The target is an HTH marR-type domain-containing protein from Actinoplanes.

Target sequence: MSVEDLVTQRPLGRLVAMLAREFVARMATVLQRHGFTDAGWWLLSELAAAPAGGLPLGEIARRAGLGASTATLFSDQFAERGLLVRQRSASNRRLVVAELTEAGRACVAAVRADLNDLFEGTYERLTSVEREVLTGLLTRLLDPETSDELPRG

Starting binder sequence: METIEELDEKADKLKSPADYEKQYNKFQDKQREADENLDPDSEEYKKFQRVLIKFHLKFVLFMLRFFESRS

A model of the two together, with the target as the first chain:
């Protein structure tokens, strides 16, 4: 079954779209309660996944899909909240390295716990095997057959 | 306003819920234009619907994988 089949089978395509919008709306509600936009949260998530000692702010921005000025703005706000610290790299003084504080790590964990709680009822309706099967079926809908002669985005 | 081809390219590059929300607003603008100006049976309208559905599907897969990692 292809993406074109989803267009012609409107009820199924509509369900996919509704699920996407529901995920965004529910996530935004949790993030707002913790004082985050989606973009700010993504920056913190990249810091939480970073190695011990943190990462250069430019690298975190690139991983989060943010422009440099936006990343600087969020890093200023998060430093004021005590969630991260910044200092110049000893090996390259042009780089500002950002690292989560203990409070920042606790905040990320709390947000993740609330996100998991919010979606728990949805995922409990499916076993882990059923979720794997669903993911595989949805993946097949995206790329039933791709020409190697066409660029991939 | 972006073309259908430009929207399709950005859908292929989604990295986050923030990217999805940003692009969703552009898709809504394009949907209103398509509903006002195109026949629903036309190939151009169907092409847009395929791009839009792909966009939503990529995000659903992103979110399903995100929550699987917590297990």
């Amino acid at each position: 079954m292809s993406v074109e089949d989803l267009v012609t089978q409107r009820p199924l395509g509509r369900l996919v779209a509704m699920l996407a919008r529901e995920f965004v709306a529910r996530m935004a509600t949790v993030l707002q309660r913790h004082g985050f936009t989606d973009a700010g949260w993504w920056l913190l998530s990249e810091l939480a996944a970073a190695p011990a000692g943190g990462l250069p702010l430019g690298e975190i921005a690139r991983r989060a899909g943010l422009g440099a000025s936006t990343a600087t703005l969020f890093s200023d706000q998060f430093a004021e909240r005590g969630l991260l610290v910044r200092q110049r790299s000893a090996s390259n003084r042009r780089l500002v390295v950002a690292e989560l504080t203990e409070a920042g790590r606790a905040c990320v964990a709390a947000v993740r716990a609330d996100l998991n709680d919010l979606f728990e009822g949805t995922y409990e309706r499916l076993t882990s095997v059923e979720r794997e099967v669903l993911t595989g079926l949805l993946t097949r809908l995206l790329d039933p057959e791709t020409s190697d002669e066409l660029p991939r985005g | 306003m972006e073309t259908i081809e430009e929207l399709d390219e950005k859908a292929d590059k989604l990295k986050s819920p923030a990217d999805y929300e940003k692009q969703y607003n552009k898709f809504q603008d394009k949907q209103r234009e398509a509903d006002e100006n195109l026949d629903p049976d036309s190939e151009e309208y169907k092409k847009f619907q395929r791009v839009l559905i792909k966009f939503h599907l990529k995000f659903v897969l992103f979110m399903l994988r995100f929550f699987e990692s917590r297990s």

All structures and binding effects described here are computed, and however plausible, they have not been measured.

## Variant 1: positions 50, 57, 63 and 64

R50->N + L57->F + M63->F + L64->S ranks lower than the starting design. All four sit in binder helix 3, where L57 rests against target V16, L138, L141 and L142, M63 against F23, and L64 against Y123; R50 has no stable partner. The variant cannot be placed reliably on the target. Phenylalanine may crowd the first two sites while serine leaves Y123 uncovered, but these effects cannot be separated.

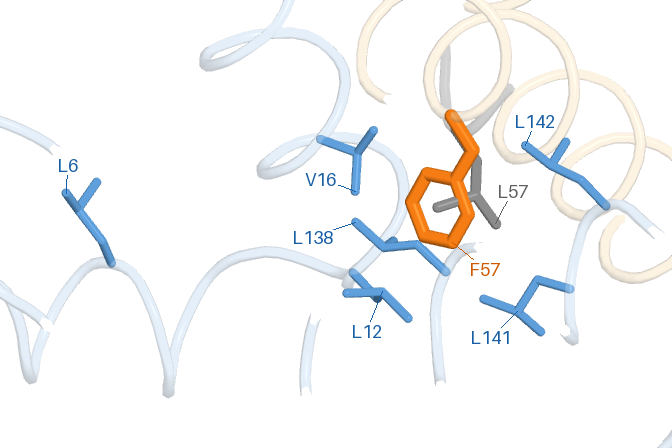
L57->F near target V16, L138, L141 and L142, with the old side chain gray, the new one orange and target residues blue. Dashes in these pictures mark polar contacts in a single prediction; the text follows the consensus of the predictions, so the two can differ.

## Variant 2: positions 49 and 56

Q49->V + H56->M leaves predicted affinity about the same, and the starting design remains the parent sequence. In helix 3, methionine keeps the histidine's contacts with target A17 and A20 but loses V16. V49 only grazes target V7, where glutamine had no lasting contact. This small nonpolar patch apparently does not require a histidine ring.

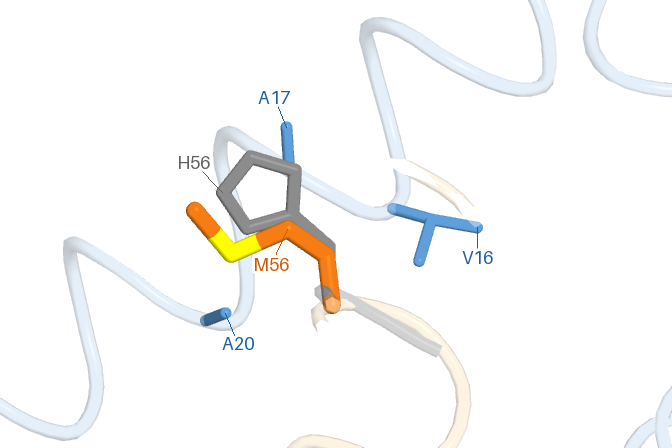
H56->M beside target V16, A17 and A20.

## Variant 3: positions 31, 65 and 67

Q31->E + R65->K + F67->Y is computed to be unfavorable. Of the original residues, only F67, late in helix 3, is well engaged, lying against target L115, F119 and Y123. R65 brushes target T135 and T139, and Q31 in helix 2 has no consistent contact. No dependable pose emerges, and the old contacts do not explain why such modest changes cost anything.

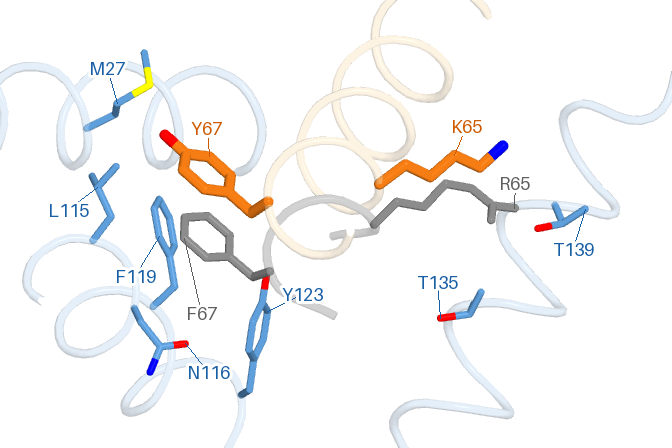
F67->Y and R65->K with target L115, F119, Y123, T135 and T139.

## Variant 4: positions 24, 68 and 70

Predicted affinity is lower for Y24->E + E68->Y + R70->M. Binder Y24 in helix 2 lies against target R21, while E68 and R70 at the end of helix 3 only skim the target, near R131 and N116 respectively. Glutamate could in principle pair with R21, but it gives up a broad aromatic surface. With the variant's pose uncertain, the cause stays open.

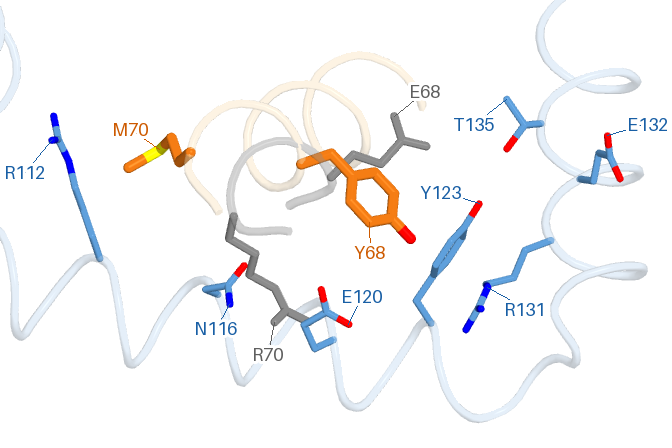
R70->M and E68->Y near target N116, R131, E132 and T135.

## Variant 5: positions 49, 57 and 67

Q49->Y + L57->E + F67->L ranks far lower and yields no reliable pose. The likeliest cause is the charge introduced at binder position 57, among target V16, L138, L141 and L142: a carboxylate there would shed water without gaining a polar partner. Shrinking F67 may add to the loss, whereas Q49 had no firm contact to give up.

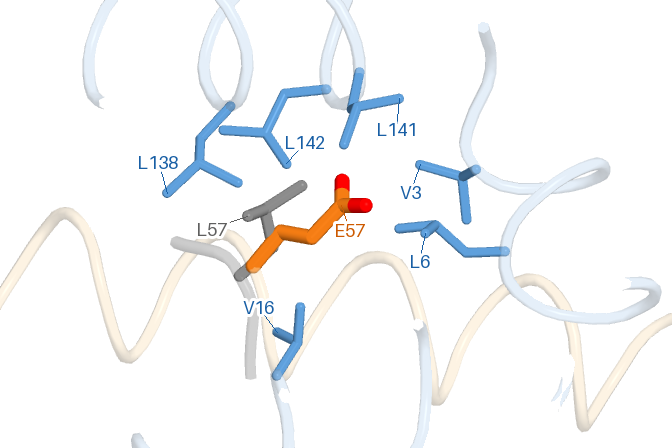
L57->E, with the variant laid onto the earlier design's pose, among target V16, L138, L141 and L142.

## Variant 6: positions 18, 25, 53 and 65

A18->N + N25->Y + I53->F + R65->K has much higher predicted affinity and becomes the parent sequence. The binder shifts its pose. In helix 3, I53 touched only target G13, whereas F53 spreads across V7, L12, G13, V16 and L141. Glycine's lack of a side chain plausibly leaves room for the ring.

In helix 2, N18 keeps alanine's contact with target A39, adds W42, A64 and G65, and hydrogen-bonds to the A64 backbone. Binder K65 now meets target L150, while position 25 still has no stable partner. F53 and N18 look like the main contributors, though neither is tested alone.

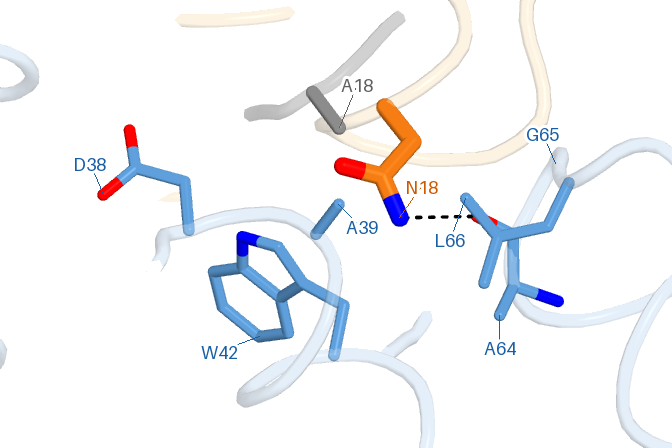
A18->N among target A39, W42, A64 and G65.

## Variant 7: positions 53 and 60

F53->V + V60->L is computed to be strongly unfavorable. Valine at 53 touches target V3, L6 and V7, abandoning the ring's contacts with L12, G13, V16 and L141. The larger L60 keeps target L19 and trades A20 for V16 and F23. The pose moves, and binder N18 loses its backbone hydrogen bond. An underfilled site at 53, crowding at 60, or both could be responsible.

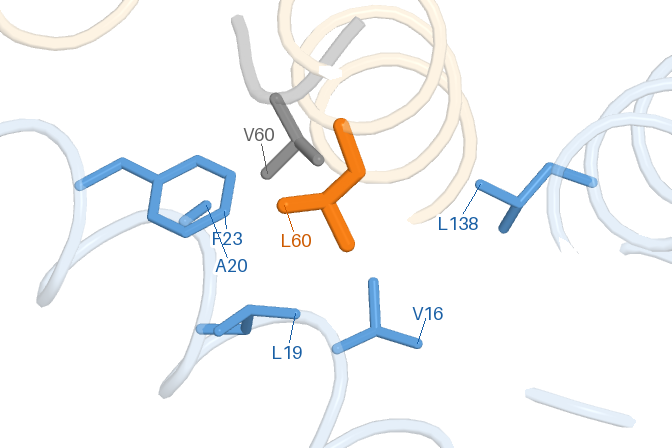
V60->L against target V16, L19, A20 and F23.

## Variant 8: positions 57 and 66

With L57->S + F66->L, predicted affinity is far lower. Serine retains only target L142, leaving V16, L138 and L141. Further along helix 3, F66 lay against target W42 and R112, but leucine hardly reaches W42. As with glutamate, a polar residue at 57 seems poorly matched to its hydrophobic surroundings.

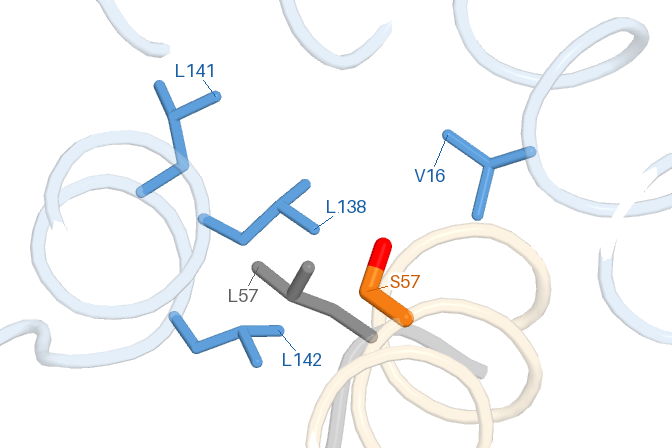
L57->S with target V16, L138, L141 and L142.

## Variant 9: positions 57 and 66

L57->V + F66->I ranks about level with the parent sequence, which is kept. In a shifted pose, V57 loses target V16 but holds L138, L141 and L142, and I66 merely brushes F119. Binder N18 exchanges its backbone hydrogen bond for bonds to target W41 and S45. Since the ring at 66 can go at little net cost, serine at 57 is the more probable source of the previous loss.

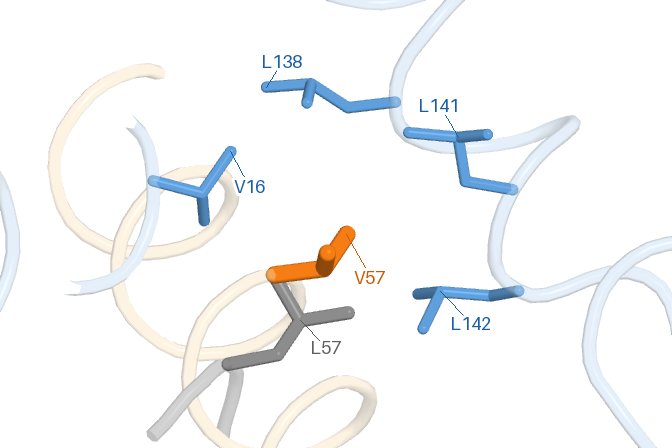
L57->V with target V16, L138, L141 and L142.

## Variant 10: positions 17, 31, 56 and 61

P17->Q + Q31->E + H56->K + L61->I is computed to be roughly neutral and is not carried forward. Q17 gives up proline's contact with target W42, and E31 stays clear of the target. K56 lies over target A17 and A20 rather than V16 and A17, again suggesting a tolerant position. I61 loses target T135 but keeps L138, T139 and L142, so the hydrophobic contact largely survives as the pose shifts.

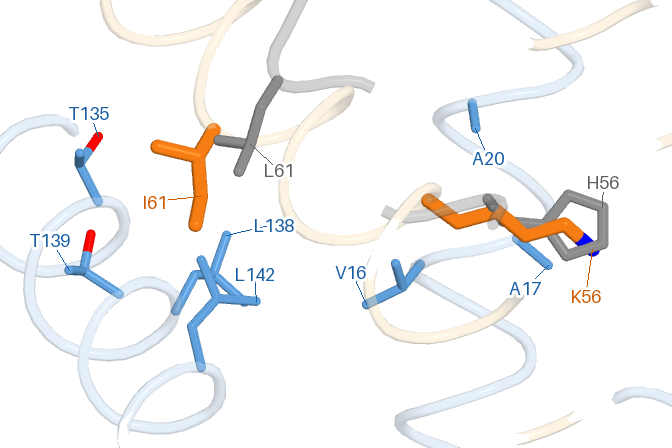
L61->I and H56->K with target A17, A20, L138, T139 and L142.

## Variant 11: positions 20, 53, 58 and 62

Y20->L + F53->L + K58->N + F62->M ranks lower. The binder moves, and L53 touches only target L150, away from the site the ring occupied around G13. N58 settles against target L142, but M62 loses phenylalanine's contact with W42, and L20 loses tyrosine's already faint contacts. The result fits a preference for phenylalanine at 53, although the other aromatic losses may matter too.

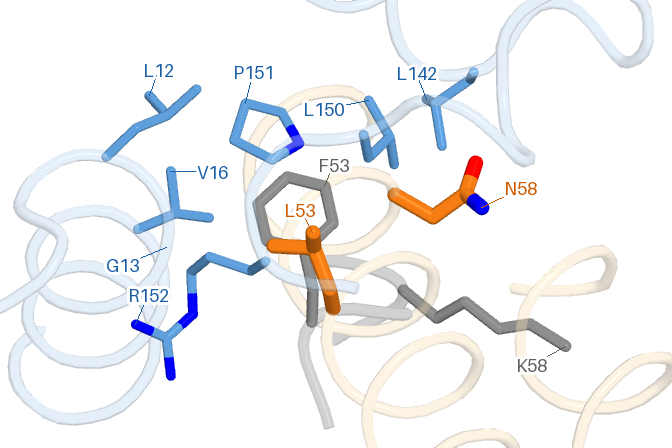
F53->L and K58->N with target L12, G13, V16, L142 and L150.

## Variant 12: positions 16, 17 and 50

Predicted affinity is much lower after S16->K + P17->N + R50->S. Binder R50 formed a salt bridge with target E4, P17 rested on W42, and S16, in the loop before helix 2, grazed target R63 to G65. None of the replacements holds a contact, and the pose changes. Besides the lost charge pair, removing proline may loosen the start of helix 2.

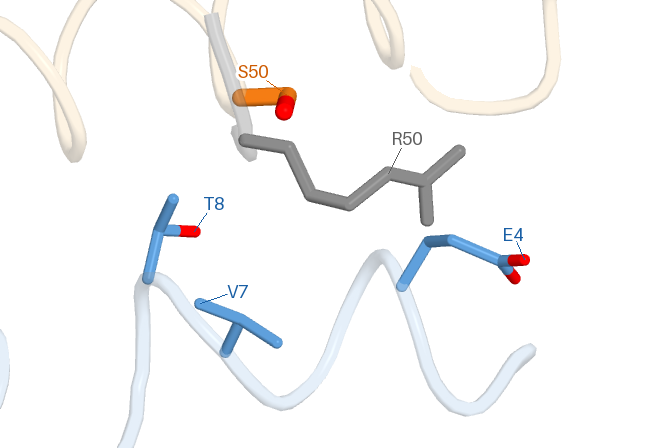
R50->S near target E4, V7 and T8.

## Variant 13: positions 20, 31 and 53

Y20->R + Q31->L + F53->Y is computed to be highly unfavorable, with no trustworthy pose. Binder Y20 and Q31 were only marginally engaged, which points toward position 53. Tyrosine would push a hydroxyl into the nonpolar site formed by target V7, L12, V16 and L141. The new arginine could also be repelled by target R21.

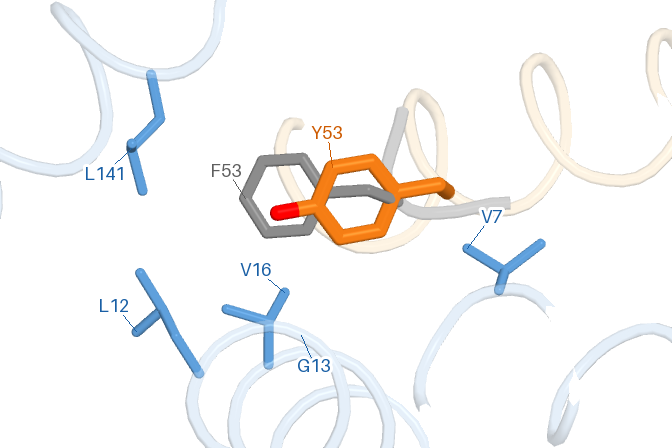
F53->Y with target V7, L12, G13, V16 and L141.

## Variant 14: positions 18, 22, 49 and 67

N18->S + K22->Q + Q49->M + F67->W ranks below the parent sequence. S18 hydrogen-bonds to target W41 but loses asparagine's wider contacts. Q22 bonds to the backbone of target A64 instead of G65, and M49 lets go of target R10. W67 keeps target F119 and trades F23 and L115 for Y123. In the altered pose, binder F53 slips off target L12 and L141, which may be part of the cost.

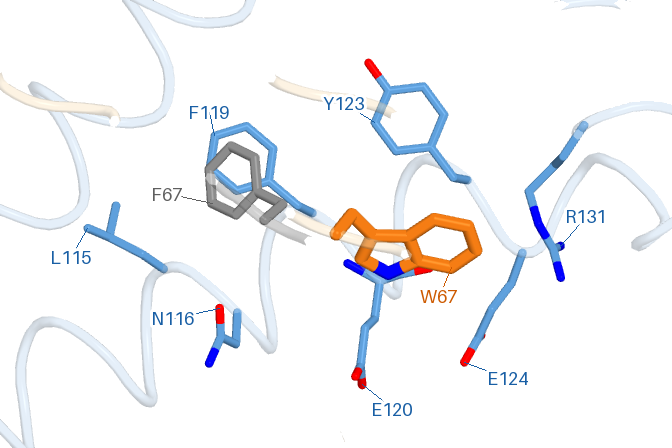
F67->W near target L115, F119 and Y123.

## Variant 15: positions 12 and 67

D12->K + F67->R has higher predicted affinity and is adopted as the parent sequence. Arginine leaves the hydrophobic patch of target F23, L115 and F119 to form a salt bridge with E120. Position 12, in helix 1, has no steady contact before or after, though reversing its charge may suit nearby acidic target residues. The pose also shifts, with binder N18 bonding to target W41 and S45, so the salt bridge may be only part of the gain.

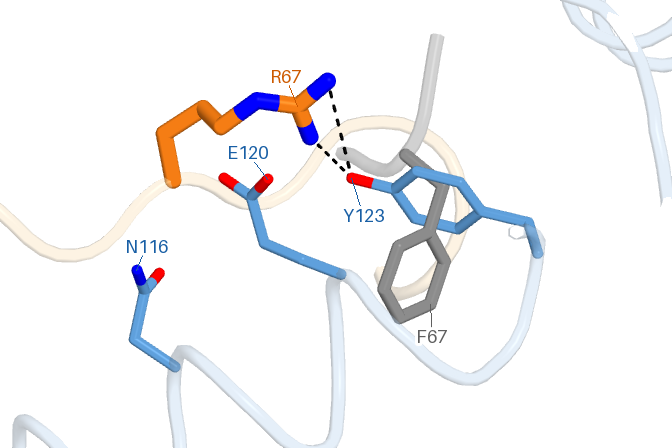
F67->R, with the old binder laid onto the new pose, near target N116, E120 and Y123.

## Variant 16: positions 21, 64 and 67

E21->V + L64->I + R67->Y is computed to be favorable and is carried forward. Binder E21 in helix 2 hydrogen-bonded to target W42 but sat close to the like charge of D38. Valine drops both interactions and keeps the contact with target M27, plausibly relieving repulsion. I64 retains target Y123 while losing L134.

Y67 exchanges the E120 salt bridge for packing against target L115, N116 and F119, and binder K12 now reaches target E149. Tyrosine at 67 also appeared in lower-ranking variant 3, so its value probably depends on the accompanying substitutions.

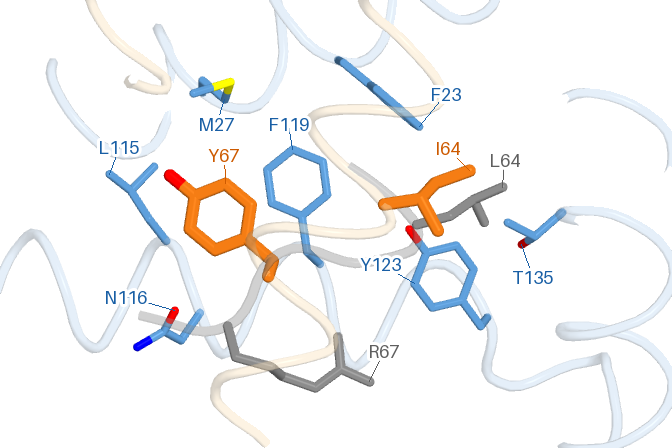
R67->Y and L64->I with target L115, N116, F119 and Y123.

## The resulting design

Variant 16 is the best design overall, ranking far higher than the start, with a confidently modelled interface. It carries D12->K + A18->N + E21->V + N25->Y + I53->F + L64->I + R65->K + F67->Y.

Final binder sequence: METIEELDEKAKKLKSPNDYVKQYYKFQDKQREADENLDPDSEEYKKFQRVLFKFHLKFVLFMIKFYESRS

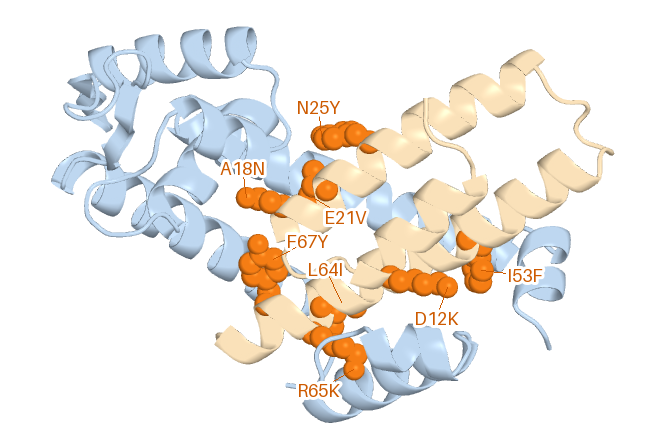
The whole final complex, with the target pale blue, the binder pale orange and side chains that differ from the start as orange spheres.

## What the predictions favor

The predictions favor a hydrophobic face on binder helix 3, though every inference comes from combined substitutions. Position 53 does best with phenylalanine over target G13 and V16. Position 57 suits leucine or valine against target L138, L141 and L142, with leucine or isoleucine alongside at 61. Binder F59, V60, M63 and I64 extend this face across target A20, F23 and Y123. Position 56 is more permissive, and 67 can use either tyrosine against target F119 or arginine paired with E120.

Helix 2 adds polar anchors: N18 hydrogen-bonds to target W41 and S45, K22 to the A64 backbone, and Y25 to D38. A nonpolar residue at 21 suits target M27. In helix 3, K58 pairs with target E149.

The predictions argue against polar, charged or aromatic residues at 57, smaller side chains or tyrosine at 53, and removing P17 and R50 together. More tentatively, they disfavor added bulk at 60, tryptophan at 67 and an acidic side chain beside target D38.